# Changes to a nanobody designed against FliS

The target is the flagellar biosynthesis protein FliS from Rhodobacterales: MRDKPMNELSPQMIYKRTQATAVPELNDVHDLIYVTLKELHRSLAVLNEKPTFGSDVHNNHSSRALTALYVLQVSLDFDRGGEIATNLFKLYEYCRSQLVGLSTRDESADISTSLTIITELLDAWKRIK

The starting nanobody, numbered sequentially rather than by an antibody scheme: QVQLQESGGGLVQAGGSLRLSCAASGRSISELSVAWFRQTPGKEREFVAAIFRVLGLTLYADSVKGRLTISRGNAKNTVSLQMNVLKPDDTAVYYCAASERLLLGDYDYWGQGTQVTVSS

Predicted complex (target, then binder):
Amino acid sequence: MRDKPMNELSPQMIYKRTQATAVPELNDVHDLIYVTLKELHRSLAVLNEKPTFGSDVHNNHSSRALTALYVLQVSLDFDRGGEIATNLFKLYEYCRSQLVGLSTRDESADISTSLTIITELLDAWKRIK
Amino acid sequence: QVQLQESGGGLVQAGGSLRLSCAASGRSISELSVAWFRQTPGKEREFVAAIFRVLGLTLYADSVKGRLTISRGNAKNTVSLQMNVLKPDDTAVYYCAASERLLLGDYDYWGQGTQVTVSS
């Protein structure tokens, strides 16, 4: 439908397989990105509840969130994905900067906006086969 | 409740320029993601351009890249679509639509449309 043109793009136009995304059990780019977004969403939700700095929960989910963002950013195909890939990179970079701020005790760090961004991306990704 | 009002349409010769505006009332335009669509009679609406609530990111349809620029004017509570190097194929009714989501998906609010006619 023309009023949703960017939802007509295939996962292979936006993302590509890389060594960072090579998981033997997941050969479909769509499923790999979906699982990665779910993992990121889960860790951001945990961090949004403000676990104690330095706790195992804080450190584990911070590491998992940063790893997921790395995978998502390196998987982008800028040639085929164009402006959508560029916008996604900027969104992931924003999320990464807030996580770094959290890890360095920057009181201005805000995980809630990052959680909302990833929630909306996950919802949109579910609608793409 | 948000109301959207388009303006700036009209008749222009091919190669010319027009600037469309979408004025919001009831809510700040900074709280909305806004998109422009266009429609010719008998065809489905076609996405043209968007400016997202988050980070002010923009997105353009391939058919208009390089010719159209979307921008937000918070002081006037408007979103503008600057249209350059217009072609007869750009003739359509242009609608603005808005969503409360950070990224566009479902559009909750629609304007009434403004006619753009590009003569050869």

All structures and binding effects here are model predictions, and experiments might show otherwise.

1. We change the nanobody's Phe52 to Asn and Val54 to Ile in CDR2, and Arg101 to Pro in CDR3. Phe52 rests on target Met6, Val54 on target Leu91 and Ile117, and Arg101 on target Glu120. In silico, these changes should lower affinity sharply. The nanobody shifts, Ile54 keeps only target Ile117, and binder Leu103 loses its backbone hydrogen bond to target Glu120. Proline may distort CDR3, but its effect is not isolated.

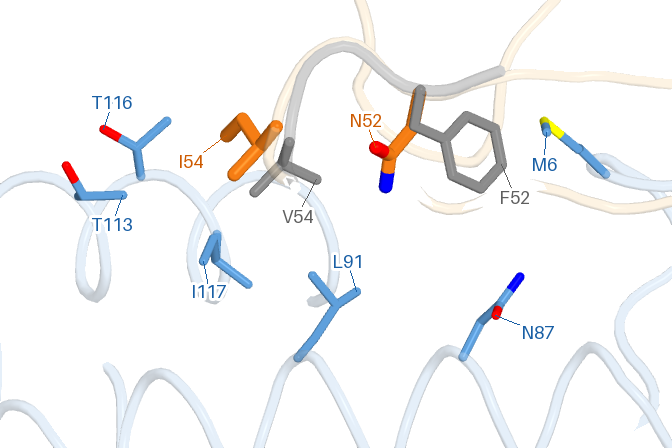
Val54 to Ile and Phe52 to Asn near target Met6, Leu91 and Ile117, with old side chains gray, new ones orange and target residues blue. Only one of the repeated predictions is pictured each time, with dashes for its possible hydrogen bonds; some don't hold up in repeat predictions, and the text doesn't count them.

2. In CDR2, Leu55 goes to Met and Leu57 to Gln. Leu55 lies against target Leu91 and Tyr94, and Leu57 against target Asn87, Lys90 and Leu91. One would expect this design to bind far more weakly than the running best, still the starting nanobody. It cannot be placed reliably on FliS, so its contacts are unknown. Branched leucines probably cover this helical surface better than flexible or polar replacements.

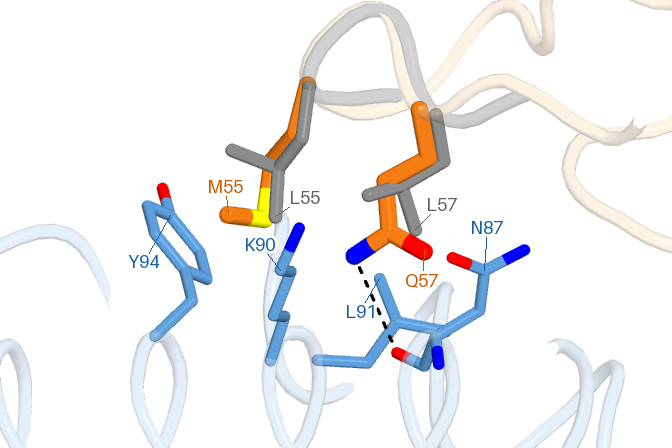
Leu55 to Met and Leu57 to Gln, with target Asn87, Lys90, Leu91 and Tyr94.

3. This design changes Phe52 to Met, Leu55 to Gly and Gly105 to Met. Phe52 meets target Met6, Leu55 meets target Leu91 and Tyr94, and Gly105 in CDR3 has no regular partner. So altered, the nanobody is predicted to bind much less readily. No dependable binding geometry emerges. Stripping the side chain from position 55 plausibly costs hydrophobic burial, though the other changes may contribute.

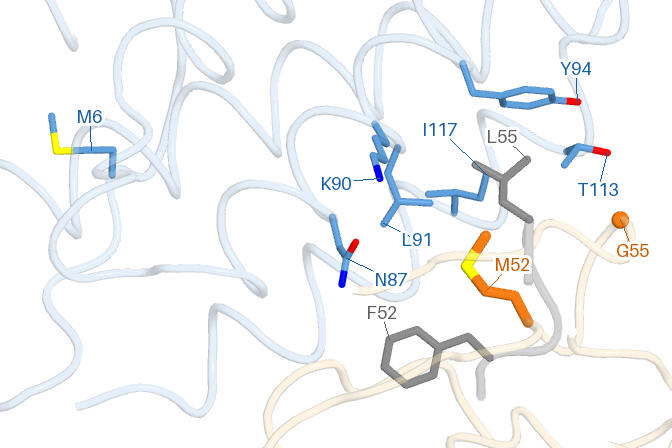
Phe52 to Met and Leu55 to Gly, with target Met6, Leu91 and Tyr94.

4. We change Phe52 to Leu and Leu59 to Phe. Both CDR2 residues contact target Met6, and Leu59 also sits on target Glu83 and Ile84. With this pair, predicted affinity will probably fall steeply. The placement is again uncertain. A ring may be too bulky at position 59, but there are no contacts to check that against.

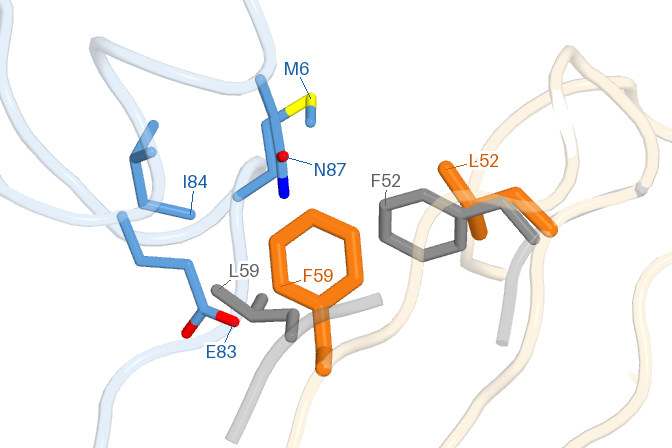
Leu59 to Phe and Phe52 to Leu, with target Met6, Glu83 and Ile84.

5. Here Phe52 goes to Met, Val54 to Ile and Leu104 to Pro. Phe52 leans on target Met6, which Leu104 in CDR3 only grazes, while Val54 contacts target Leu91 and Ile117. In silico, the combination should lower affinity. Ile54 keeps both partners, but the nanobody shifts and neither Met52 nor Pro104 holds a contact. Proline may restrict the loop unfavorably.

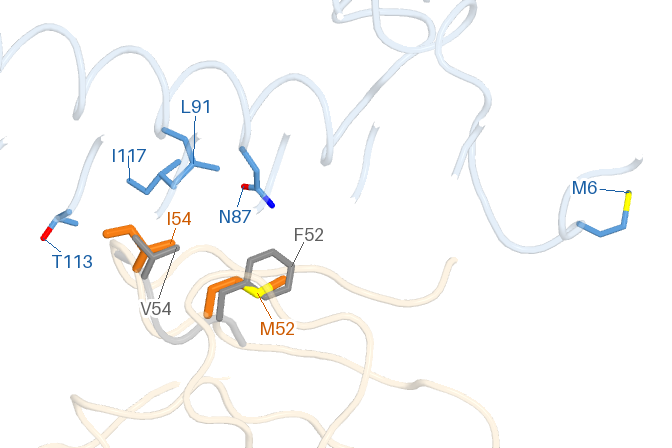
Val54 to Ile and Phe52 to Met, with target Met6, Leu91 and Ile117.

6. We change Val54 to Ile, Leu104 to Gly and Gly105 to Leu. Val54 spans target Leu91 and Ile117, Leu104 skims target Met6, and Gly105 has no lasting contact. One would expect this design to bind more tightly, and it becomes the running best. Ile54 retains valine's partners, Gly104 has none, and Leu105 reaches target Ala124. Moving the leucine along by one residue may put it to better use, though the three changes share the credit.

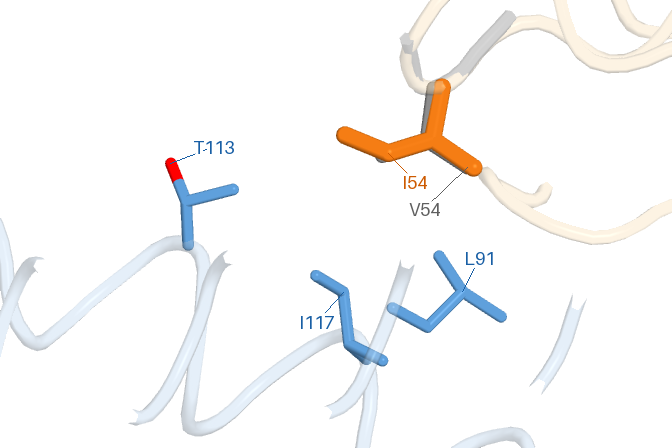
Val54 to Ile, with target Leu91, Thr113 and Ile117.

7. Building on design 6, Arg101 goes to Thr, Leu102 to Asn and Leu103 to Gln. Arg101 lies on target Glu120 and forms a salt bridge with target Asp123, close to the like charge of target Arg127. Both leucines make backbone hydrogen bonds to target Glu120, with Leu102 covering target Thr116 and Leu103 target Leu91 and Leu121. With these changes, the nanobody is predicted to bind less readily. Asn102 keeps only its hydrogen bond, while Gln103 loses its own and moves to target Glu120 and Ala124. Lost hydrophobic contact is a likely cause, which a new salt bridge from binder Arg53 to target Glu120 apparently cannot offset.

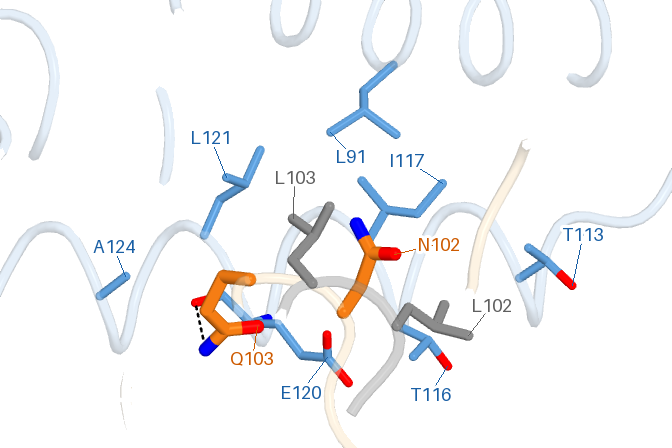
Leu102 to Asn and Leu103 to Gln, with target Leu91, Thr116, Glu120 and Leu121.

8. We change Phe52 to Arg, Arg101 to Gly and Leu105 to Phe. In the running best, Phe52 just brushes target Asn87, Arg101 meets target Glu120 and Asp123, and Leu105 rests on target Ala124. Given these changes, predicted affinity will probably stay about level, and design 6 is kept. Phe105 spreads over target Glu8, Leu9, Leu121 and Ala124, Arg52 finds no partner, and the salt bridge at position 101 disappears. Gains and losses may cancel.

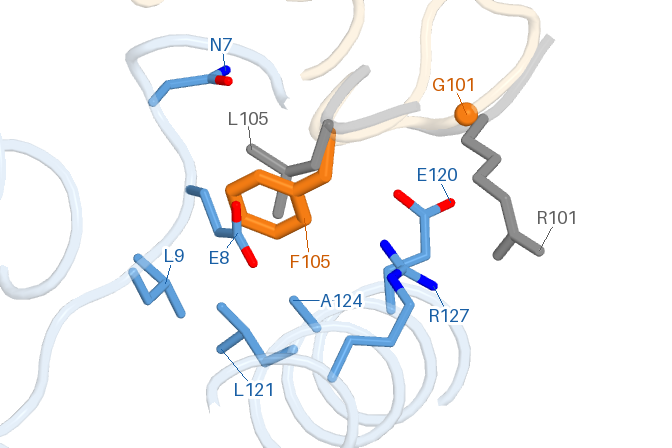
Leu105 to Phe and Arg101 to Gly, with target Glu8, Leu9, Glu120, Leu121 and Ala124.

9. In CDR3, Leu102 goes to Ile, Leu103 to Asn and Leu105 to Met. Their side chains contact, respectively, target Thr116, target Leu91 and Leu121, and target Ala124. In silico, this should lower affinity greatly. The model finds no trustworthy arrangement of the complex. As in design 7, I suspect the polar amide at position 103, facing two target leucines.

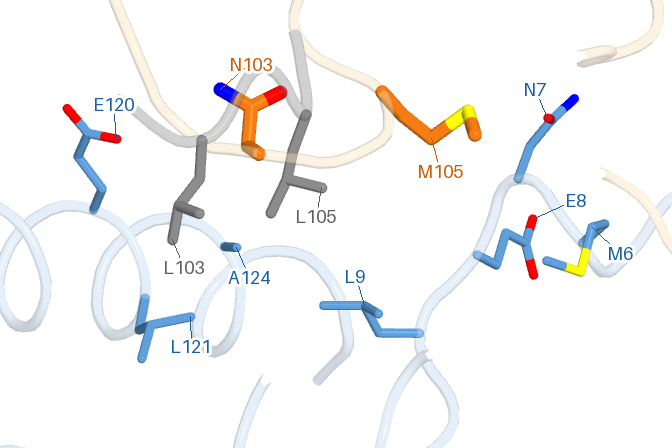
Leu105 to Met and Leu103 to Asn, overlaid on the earlier design's pose, with target Glu120, Leu121 and Ala124.

10. We change Phe52 to Met and Ser99 to Thr. Phe52 makes glancing contact with target Asn87, and Ser99 in CDR3 has no consistent partner. One would expect tighter binding than for design 6, and both changes pass into the running best. Met52 still only grazes target Asn87, and Thr99 gains no contact. Binder Arg101 loses both its salt bridge to target Asp123 and its proximity to target Arg127. Reduced repulsion might help, but the contacts do not really explain the gain.

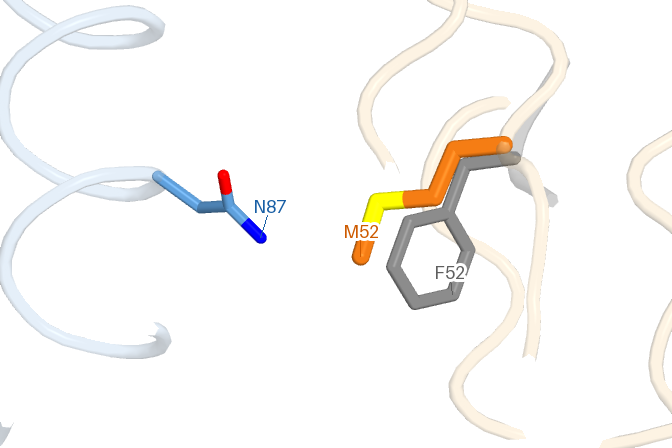
Phe52 to Met, with target Asn87.

11. Starting from design 10, Glu31 goes to Gln and Arg101 to Gly. Glu31 in CDR1 has no stable target contact, while Arg101 lies along target Glu120. Thus changed, the nanobody is predicted to bind less readily. Gln31 remains unengaged and Gly101 hardly reaches target Glu120, although binder Leu105 now contacts it. Glycine may cost packing or loosen the loop, a loss that other changes could have masked in design 8.

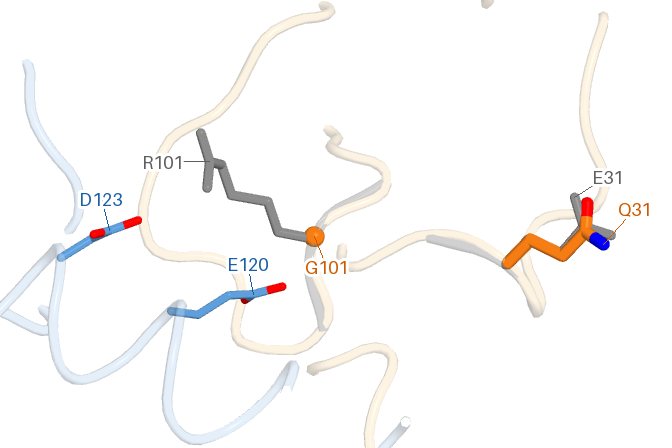
Arg101 to Gly and Glu31 to Gln, with target Glu120 and Asp123.

12. We change Gly104 to Phe and Tyr107 to Trp, at CDR3 positions with no persistent target contact. With both in place, predicted affinity will probably drop sharply. Yet Phe104 reaches target Met6, Trp107 reaches target Pro5, and binder Leu105 settles on target Glu120 and Ala124. These added contacts do not explain the loss. Loop strain may contribute, as may the return of binder Arg101 toward target Arg127.

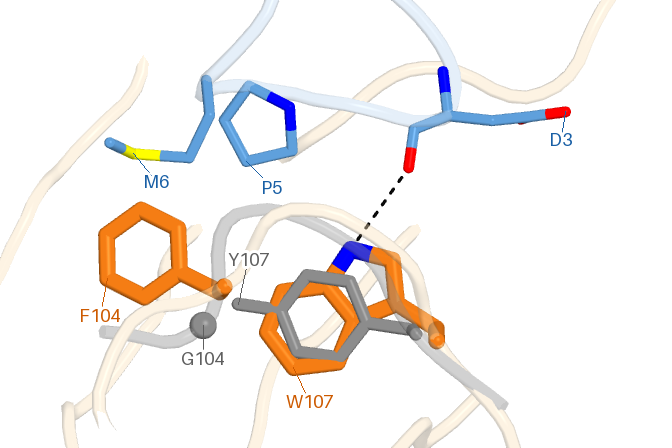
Tyr107 to Trp and Gly104 to Phe, with target Asp3, Pro5 and Met6.

13. Here Ile54 goes to Arg, Leu59 to Thr and Leu105 to Lys. Ile54 covers target Leu91 and Ile117, Leu59 covers target Glu83 and Ile84, and Leu105 lightly brushes target Pro5, Glu120 and Ala124. In silico, affinity should be much lower. No convincing complex is predicted. Burying arginine's charge against two hydrophobic residues is probably costly, and threonine offers less nonpolar surface than leucine.

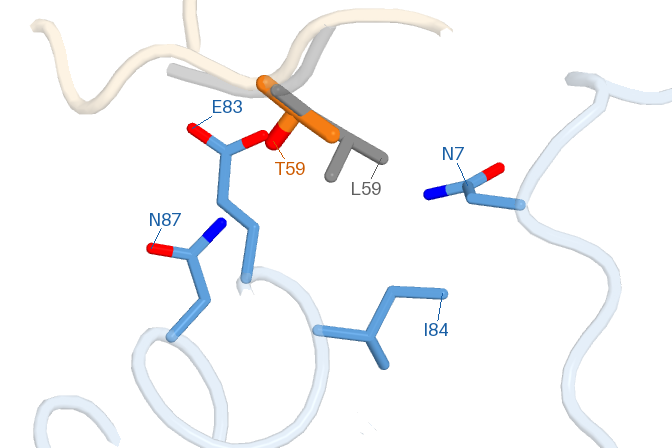
Leu59 to Thr, overlaid on the earlier design's pose, with target Glu83, Ile84 and Asn87.

14. We change Leu59 to Arg, Leu103 to Asn and Gly104 to Leu. Leu59 contacts target Glu83 and Ile84, Leu103 nestles among target Leu91, Glu120 and Leu121, and Gly104 has no partner. One would expect far weaker binding than for the running best. Arg59 keeps leucine's partners and Leu104 finds target Ala124, but Asn103 disengages. The nanobody shifts, taking its Ile54 off target Leu91 and its Leu102 off target Thr116. This again suggests that Leu103 is an anchor.

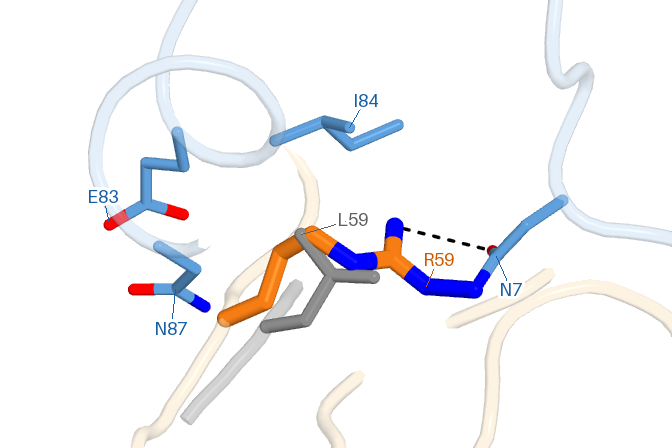
Leu59 to Arg, with target Glu83, Ile84 and Asn87.

15. Ile54 goes to Thr and Leu102 to Phe. Ile54 sits on target Leu91 and Ile117, while Leu102 contacts target Thr116 and makes a backbone hydrogen bond to target Glu120. With this pair, the nanobody is predicted to bind much less readily. Both replacements keep those contacts, and binder Asp106 gains a salt bridge to target Lys4, but binder Leu59 leaves target Ile84. A hydroxyl on a hydrophobic patch may be the cost, though the larger ring could also be responsible.

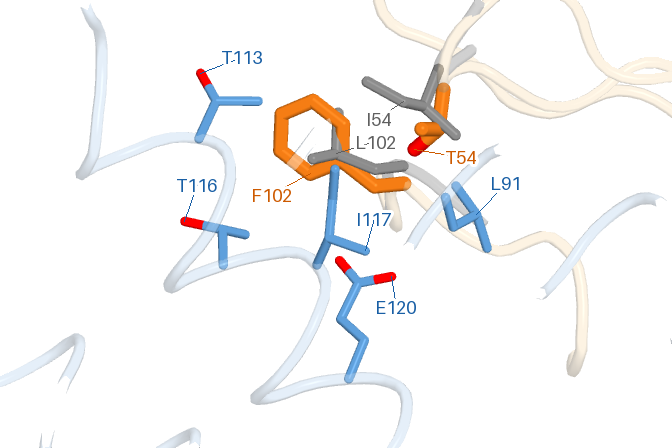
Leu102 to Phe and Ile54 to Thr, with target Leu91, Thr116, Ile117 and Glu120.

The best overall is design 10, predicted to bind far better than the start. It carries Phe52 to Met, Val54 to Ile, Ser99 to Thr, Leu104 to Gly and Gly105 to Leu.

Its sequence is: QVQLQESGGGLVQAGGSLRLSCAASGRSISELSVAWFRQTPGKEREFVAAIMRILGLTLYADSVKGRLTISRGNAKNTVSLQMNVLKPDDTAVYYCAATERLLGLDYDYWGQGTQVTVSS

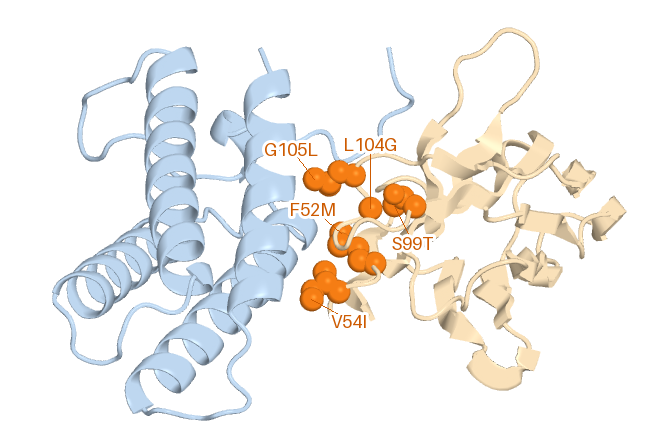
The whole final complex, with FliS pale blue, the nanobody pale orange and side chains that differ from the start as orange spheres.

The predictions favor branched hydrophobic side chains against the FliS helices. In CDR2, that means Ile54 on target Leu91 and Ile117, Leu55 on target Tyr94, Leu57 on target Asn87, Lys90 and Leu91, and Leu59 on target Glu83 and Ile84. In CDR3, it means Leu102 on target Thr116 and Leu103 on target Leu91 and Leu121. Backbone hydrogen bonds to target Glu83, Asn87 and Glu120 surround this core. Binder Asp106 pairs with target Arg2 and Arg127, and framework residues hold the target's N-terminal loop, though none of these binder residues is varied.

Since changes always come in groups, advice on single positions is inference. The predictions favor keeping binder Arg101, pairing Gly104 with a hydrophobic residue at 105, and taking Met52 and Thr99 together. They disfavor polar or charged replacements in the hydrophobic core, especially at position 103, along with proline at 101 or 104 and bulk added merely to make more contacts.